Designing a Minibinder for a Euthyneuran TCTP Domain

An exposed protein strand poses a chemical problem: its backbone is already hydrogen-bonded to water, and a binder must replace those bonds while accommodating the side chains nearby. On the TCTP domain-containing protein from Euthyneura, such a strand lay beside a helix bearing acidic groups and a loop containing cysteine, proline and aspartate. The binder was a miniprotein of 63 residues. All structures and binding effects described here were computed, and none was measured.

Target sequence: MKIYRCCETGDEMFTDTYPLELVGGLFRIKGRYVCRSEKFDDSKIGANASAEEQQDEGADESSYSGIDVVLDNRLQKTGFSSKKDFMSYFKDLLKKIEAYKKEKNPDFDVTAWRTEIQNTFKTVLASFDQYEFYTGESCNPDGTIAMVKWETPAGETDDIPYVYFFADSVREEKV

Starting binder sequence: MEKIYEKKFKDYTIIVYRKESKDRVYYIFKVGDVLYWSYIPPKNLKELEEVIDNVYKLFKKSQ

Here is the predicted structure of the unmutated complex.
Amino acid sequence: MKIYRCCETGDEMFTDTYPLELVGGLFRIKGRYVCRSEKFDDSKIGANASAEEQQDEGADESSYSGIDVVLDNRLQKTGFSSKKDFMSYFKDLLKKIEAYKKEKNPDFDVTAWRTEIQNTFKTVLASFDQYEFYTGESCNPDGTIAMVKWETPAGETDDIPYVYFFADSVREEKV
Amino acid sequence: MEKIYEKKFKDYTIIVYRKESKDRVYYIFKVGDVLYWSYIPPKNLKELEEVIDNVYKLFKKSQ
Repeated sequence: MKIYRCCETGDEMFTDTYPLELVGGLFRIKGRYVCRSEKFDDSKIGANASAEEQQDEGADESSYSGIDVVLDNRLQKTGFSSKKDFMSYFKDLLKKIEAYKKEKNPDFDVTAWRTEIQNTFKTVLASFDQYEFYTGESCNPDGTIAMVKWETPAGETDDIPYVYFFADSVREEKV
Repeated sequence: MEKIYEKKFKDYTIIVYRKESKDRVYYIFKVGDVLYWSYIPPKNLKELEEVIDNVYKLFKKSQ
């Protein structure tokens, strides 16, 4: 099993247990929206019939829903105060990734890499309003983010929460 | 993070936190369970209130 951790913070962002693709500098996971029940295995509330229609707003501790990758990795809902703040965030993130790559390989072709990742960023920025953002468990503003875009694949009726990561912002850890 | 400000709206309160890092200061805007980040610090209270109002609009649009 491989864990993908944020290069800056070490937060677990996702694992290789999800349907993972590399799409133009982005890792993409086909997410699933799930509803999970906590352990009221001993609870008589469900046995009393009318609880199933109640939807149990008062049992927030006992049931919850969200995107599987987000829930499993304890990713935290976040956002940027403006598009300009997102651009500033990426500029700083780029510097951190560049420093990491140069440390690993001093002969790293920074110019070619910068061109590639800036093109990737442009595609994300063009759809900025369509993304929902999640940060790692530590809520560190310097760390990488998950970028969720809901899409309906051709010939399908269900909206799929695709989860994107800048591929160069995470590191692989075999466990 | 240090709470430095809040603004109450009809349905939500936006709480503002300030966080120092090694070489910069972040402003963080909490509304409900969501954190909005400002990587460009507001210069004064007027700008801070403008960012708060924009965060409120963004949050309401995302609901």

In the starting model, the binder's fourth strand paired with the target at Gly79 and Ser81. The following binder loop met the target helix around Asp85, while the binder's third strand reached target Asp92, Pro141 and Asp142. This design was the first lead, and each mutant was made from, and compared with, the current lead.

Mutant 1. Tyrosine was put in place of binder Ser38, and isoleucine in place of Tyr39. The serine, on the fourth strand, had only grazed target Ser81 and Asp85. The tyrosine, in the following loop, had rested against target Phe80, Asp85, Tyr89 and Pro141, hydrogen-bonding to Asp85 and to the backbone of Pro141. The modelled interface deteriorated severely, and the mutant could not be placed reliably on the target. Crowding at position 38 or loss of the ring at 39 might have been responsible.

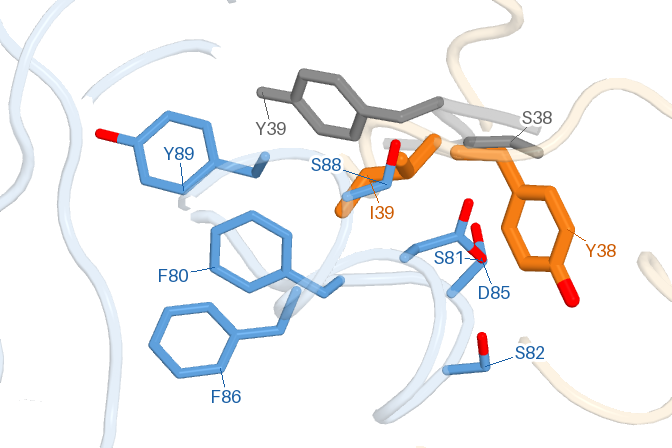
Tyrosine in place of Ser38 and isoleucine in place of Tyr39, overlaid on the earlier pose near target Phe80, Ser81, Asp85 and Tyr89, with old side chains gray, new ones orange and target residues blue. The close-ups each come from a single predicted structure, whose polar contacts are dashed; only those that persist from model to model count as bonds in the text.

Mutant 2. Isoleucine was tried in place of binder Trp37, whose backbone paired with target Gly79 and Ser81 and whose side chain hydrogen-bonded to Thr78 and lay against Cys139 and Pro141. The modelled interface improved, making this the current lead. Isoleucine kept the pairing and the Pro141 contact but gave up Thr78 and Cys139. Binder Leu35 gained a backbone bond to target Lys77, and binder Ile40 reached target Ser88. A smaller, beta-branched residue, well suited to strands, may have let the chains settle together more comfortably.

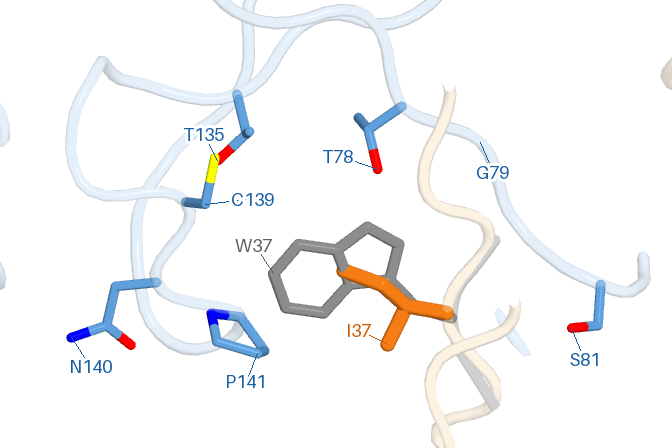
Isoleucine in place of Trp37, with target Thr78, Gly79, Ser81, Cys139 and Pro141.

Mutant 3. Histidine was introduced in place of binder Ile40, a loop residue that leaned on target Lys84 and Ser88 and bonded through its backbone to Asp85. The modelled interface deteriorated. Histidine still touched Lys84 and hydrogen-bonded to Ser88, but the Asp85 bond disappeared, as did the bond from binder Ser38 to Asp85 and the packing of binder Tyr39 on target Pro141. The polar ring probably shifted the loop on the helix.

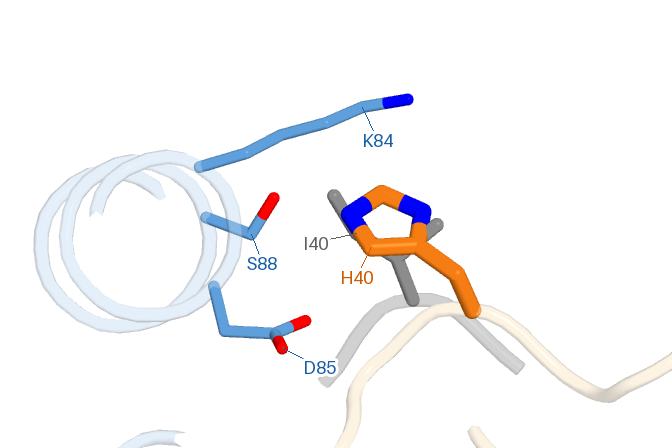
Histidine in place of Ile40, with target Lys84, Asp85 and Ser88.

Mutant 4. This mutant carried arginine in place of binder Ser38, which in the current lead hydrogen-bonded to target Asp85. The substitution caused the modelled interface to deteriorate. Arginine bonded to target Ser81 and lay against Asp85 without forming a salt bridge, while binder Ile37 lost its backbone bonds to Ser81. The long side chain apparently pried open this end of the strand pair.

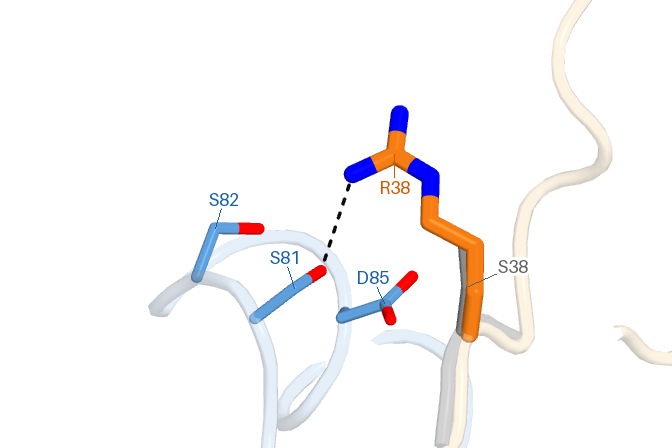
Arginine in place of Ser38, with target Ser81, Ser82 and Asp85.

Mutant 5. Serine in place of binder Leu35 was combined with lysine in place of Leu45. Leu35, on the fourth strand, had made backbone bonds to target Lys77, Thr78 and Gly79 and touched Cys139; Leu45, in the binder's helix, had no persistent target contact. The modelled interface improved, and both substitutions were carried forward. Ser35 kept only the Thr78 and Gly79 bonds, Lys45 stayed clear of the target, and binder Ser38 switched its hydrogen bond from target Asp85 to Ser81. These contacts did not explain the gain, and neither substitution could be credited alone.

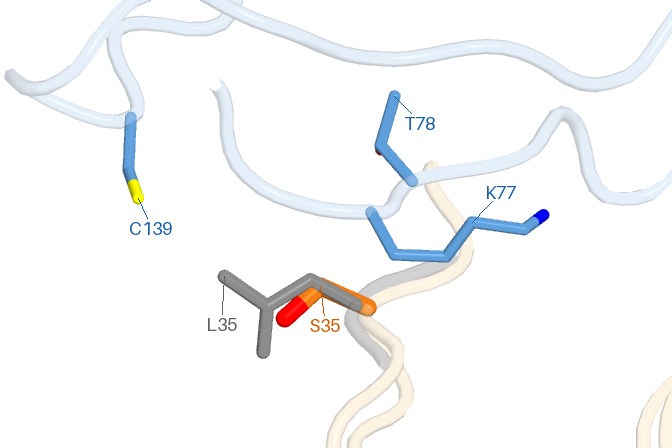
Serine in place of Leu35, with target Lys77, Thr78 and Cys139.

Mutant 6. Phenylalanine was put in place of binder Tyr36, which lay over target Gly79, and isoleucine in place of Val55, a helix residue that just brushed target Ser81. A large deterioration of the modelled interface followed. Phe36 still covered Gly79, Ile55 pressed on Ser81, and binder Lys22 gained a salt bridge to target Glu8. However, binder Ile37 and Ser38 lost their hydrogen bonds to Ser81. Either the missing hydroxyl or the added bulk could have disturbed the pairing.

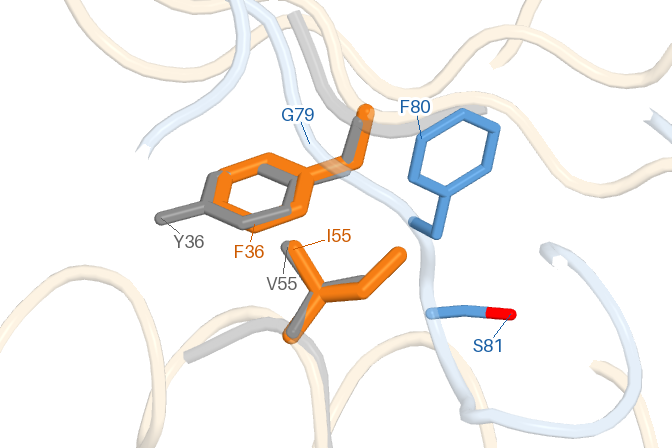
Phenylalanine in place of Tyr36 and isoleucine in place of Val55, with target Gly79, Phe80 and Ser81.

Mutant 7. Valine was tested in place of binder Tyr36, the ring over target Gly79. The modelled interface deteriorated sharply. Valine touched target Gly79, Phe80 and Ser81, yet binder Ser38 lost its bond to Ser81, and the backbone bonding of binder Ile37 there was partly lost. Glycine leaves room for a broad neighbor, which tyrosine may have supplied. The phenylalanine mutant also fared badly, so the hydroxyl might have mattered too, although that mutant carried a second substitution.

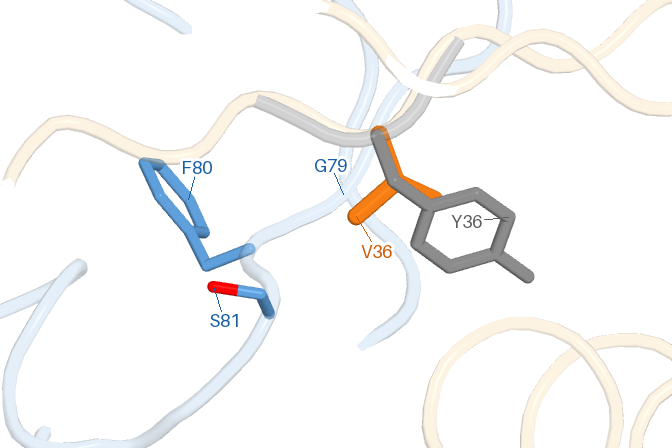
Valine in place of Tyr36, with target Gly79, Phe80 and Ser81.

Mutant 8. Arginine was installed in place of binder Ser35, whose backbone bonded to target Thr78 and Gly79. The modelled interface improved, and this mutant became the current lead. Arginine kept the same bonds, and the only added contact was between binder Val55 and target Ser81. With no steady partner for the new side chain, the reason remained uncertain; the target's net negative charge may have favored a cation.

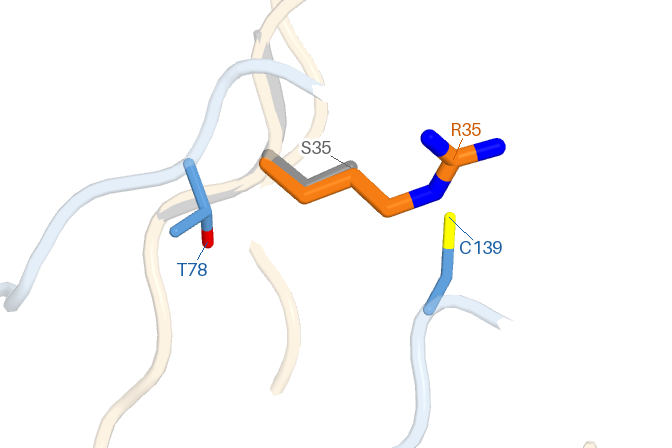
Arginine in place of Ser35, with target Thr78 and Cys139.

Mutant 9. Tryptophan was restored in place of binder Ile37, which paired with target Gly79 and Ser81 and touched Pro141. The modelled interface deteriorated greatly. Tryptophan retained those contacts and recovered its Thr78 hydrogen bond and Cys139 packing, so no lost contact explained the result. As in mutant 2, the smaller residue was preferred, perhaps because the indole fitted only with strain.

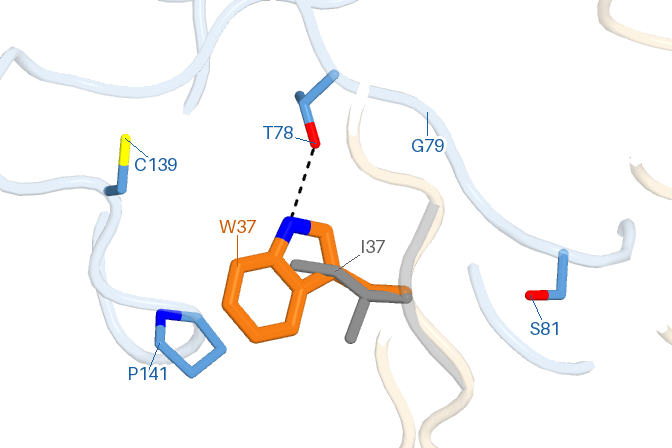
Tryptophan in place of Ile37, with target Thr78, Gly79, Ser81, Cys139 and Pro141.

Mutant 10. Asparagine was tried in place of binder Tyr39, which sat among target Phe80, Asp85, Tyr89 and Pro141. The modelled interface was essentially unchanged, and the lead was retained. Asparagine hydrogen-bonded instead to target Ser88 and Asp92, and binder Tyr26 gained a bond to target Lys96, while binder Ile37 and Ser38 lost their bonds to Ser81. New polar contacts seemingly offset the losses, so an aromatic ring was not essential here.

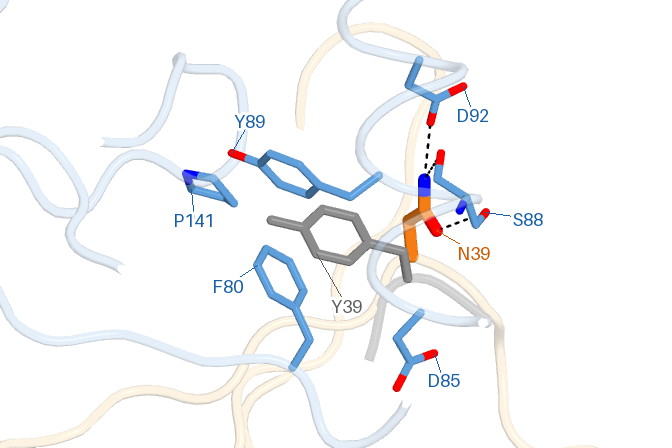
Asparagine in place of Tyr39, with target Phe80, Asp85, Ser88, Tyr89, Asp92 and Pro141.

Mutant 11. On the binder's second strand, tyrosine was put in place of Ser21, which had scarcely reached target Asp142. The result was a much deteriorated modelled interface. The ring hydrogen-bonded to target Asn140 and lay against Asn140 and Asp142, while binder Tyr26 ceased to pack on Asp142. The newcomer probably competed with Tyr26 for the same patch of target loop.

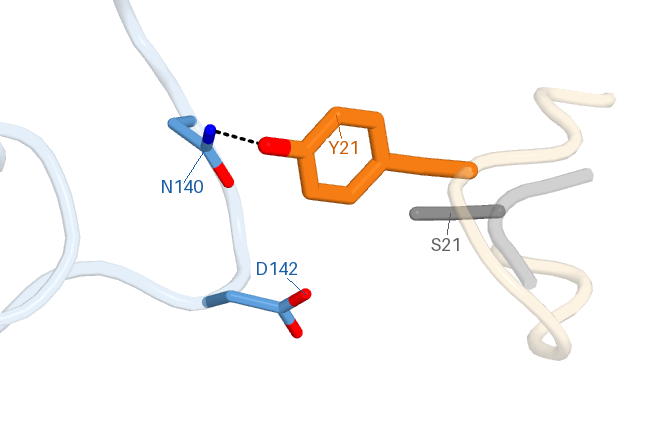
Tyrosine in place of Ser21, with target Asn140 and Asp142.

Mutant 12. Asparagine in place of binder Asp33 was paired with glycine in place of Ser38. Asp33, in a loop, had skimmed target Lys77, and Ser38 had hydrogen-bonded to target Ser81. The modelled interface deteriorated markedly. Asn33 remained marginal, and Gly38 made only glancing contact with Ser81 and Asp85. Glycine removed a hydroxyl and may have loosened the strand, but losing a negative charge near Lys77 could also have contributed.

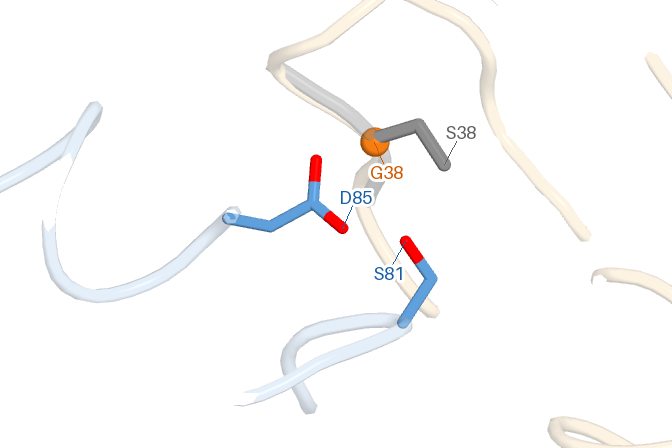
Glycine in place of Ser38, with target Ser81 and Asp85.

Mutant 13. This mutant had lysine in place of binder Arg35, whose backbone bonded to target Thr78 and Gly79, and leucine in place of Ser38, the partner of target Ser81. Here the modelled interface deteriorated steeply. Lys35 kept only the Thr78 bond, Leu38 lay against target Asp85, and binder Ile37 lost its bonds to Ser81. That last loss recalled arginine at 38 and suggested crowding, although the lysine could not be excluded as a cause.

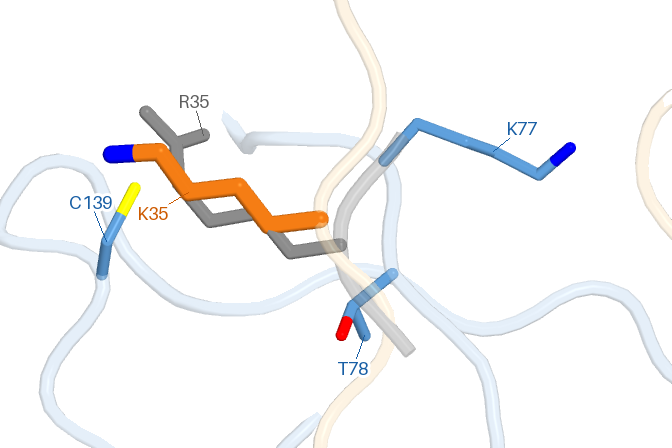
Lysine in place of Arg35, with target Lys77, Thr78 and Cys139.

Mutant 14. Histidine was introduced in place of Asn54, a binder helix residue that hydrogen-bonded to the backbone of target Ser81. The modelled interface held roughly level, and the lead stood. Histidine made only slight contact with Ser81, suggesting that the original bond contributed little beyond what water could supply.

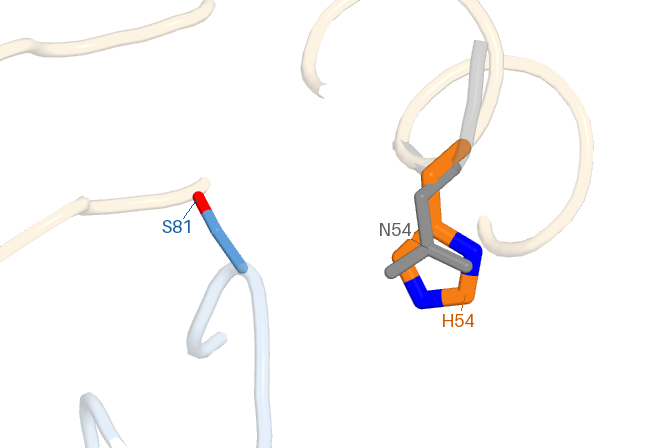
Histidine in place of Asn54, with target Ser81.

Mutant 15. Lysine was tested in place of binder Arg24, which formed a salt bridge from the third strand to target Asp92. Little changed in the modelled interface, and arginine was kept. Lysine made the same bridge, so either flexible cation appeared adequate.

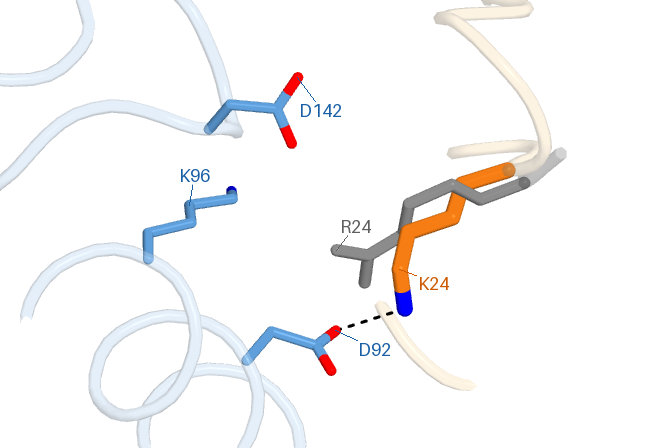
Lysine in place of Arg24, with target Asp92, Lys96 and Asp142.

Mutant 16. Arginine was put in place of binder Tyr26, a third-strand residue that rested on target Pro141 and Asp142 and hydrogen-bonded to the latter. The modelled interface deteriorated by a wide margin. Arginine formed salt bridges to target Asp92 and Asp142 but abandoned Pro141, and binder Val55 left target Ser81. Ion pairs, which must compete with water, apparently could not replace a ring packed against proline.

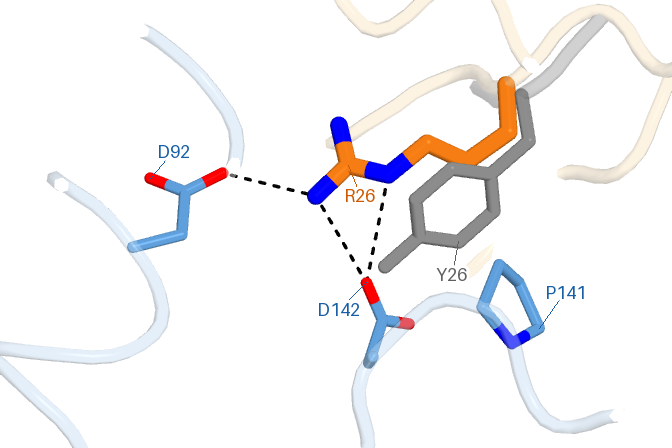
Arginine in place of Tyr26, with target Asp92, Pro141 and Asp142.

The best design overall was mutant 8, with arginine in place of Leu35, isoleucine in place of Trp37 and lysine in place of Leu45. Its interface was predicted with confidence and was computed to be far better than the starting one.

Final binder sequence: MEKIYEKKFKDYTIIVYRKESKDRVYYIFKVGDVRYISYIPPKNKKELEEVIDNVYKLFKKSQ

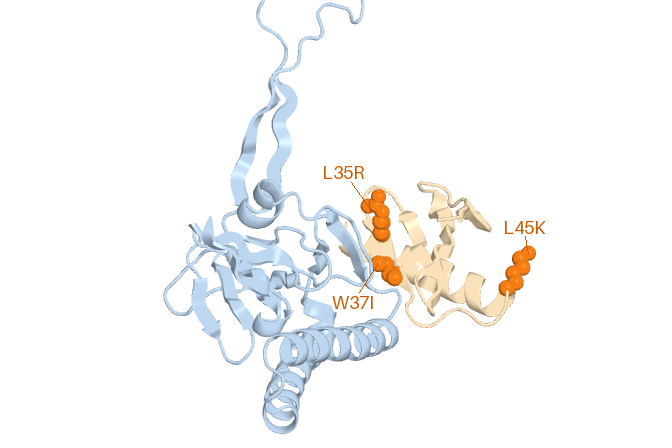
The final complex, with the target pale blue, the binder pale orange and the side chains that differ from the start as orange spheres.

The predictions favored a binder whose backbone, at positions 35 and 37, bonded along target Thr78, Gly79 and Ser81. On that binder strand they preferred arginine to serine at 35, tyrosine at 36 over the target's glycine, compact isoleucine at 37, and small, polar serine at 38. Against the target helix, they favored isoleucine over histidine at binder position 40 and accepted tyrosine or asparagine at 39, with arginine or lysine at 24 facing target Asp92. At target Pro141 and Asp142, they favored the ring and hydroxyl of binder Tyr26. They argued against bulk at binder positions 21, 37 and 38, and against trading Tyr26 for charge. Added side-chain contacts were a poor guide, especially when they came at the expense of the hydrogen bonds to target Ser81.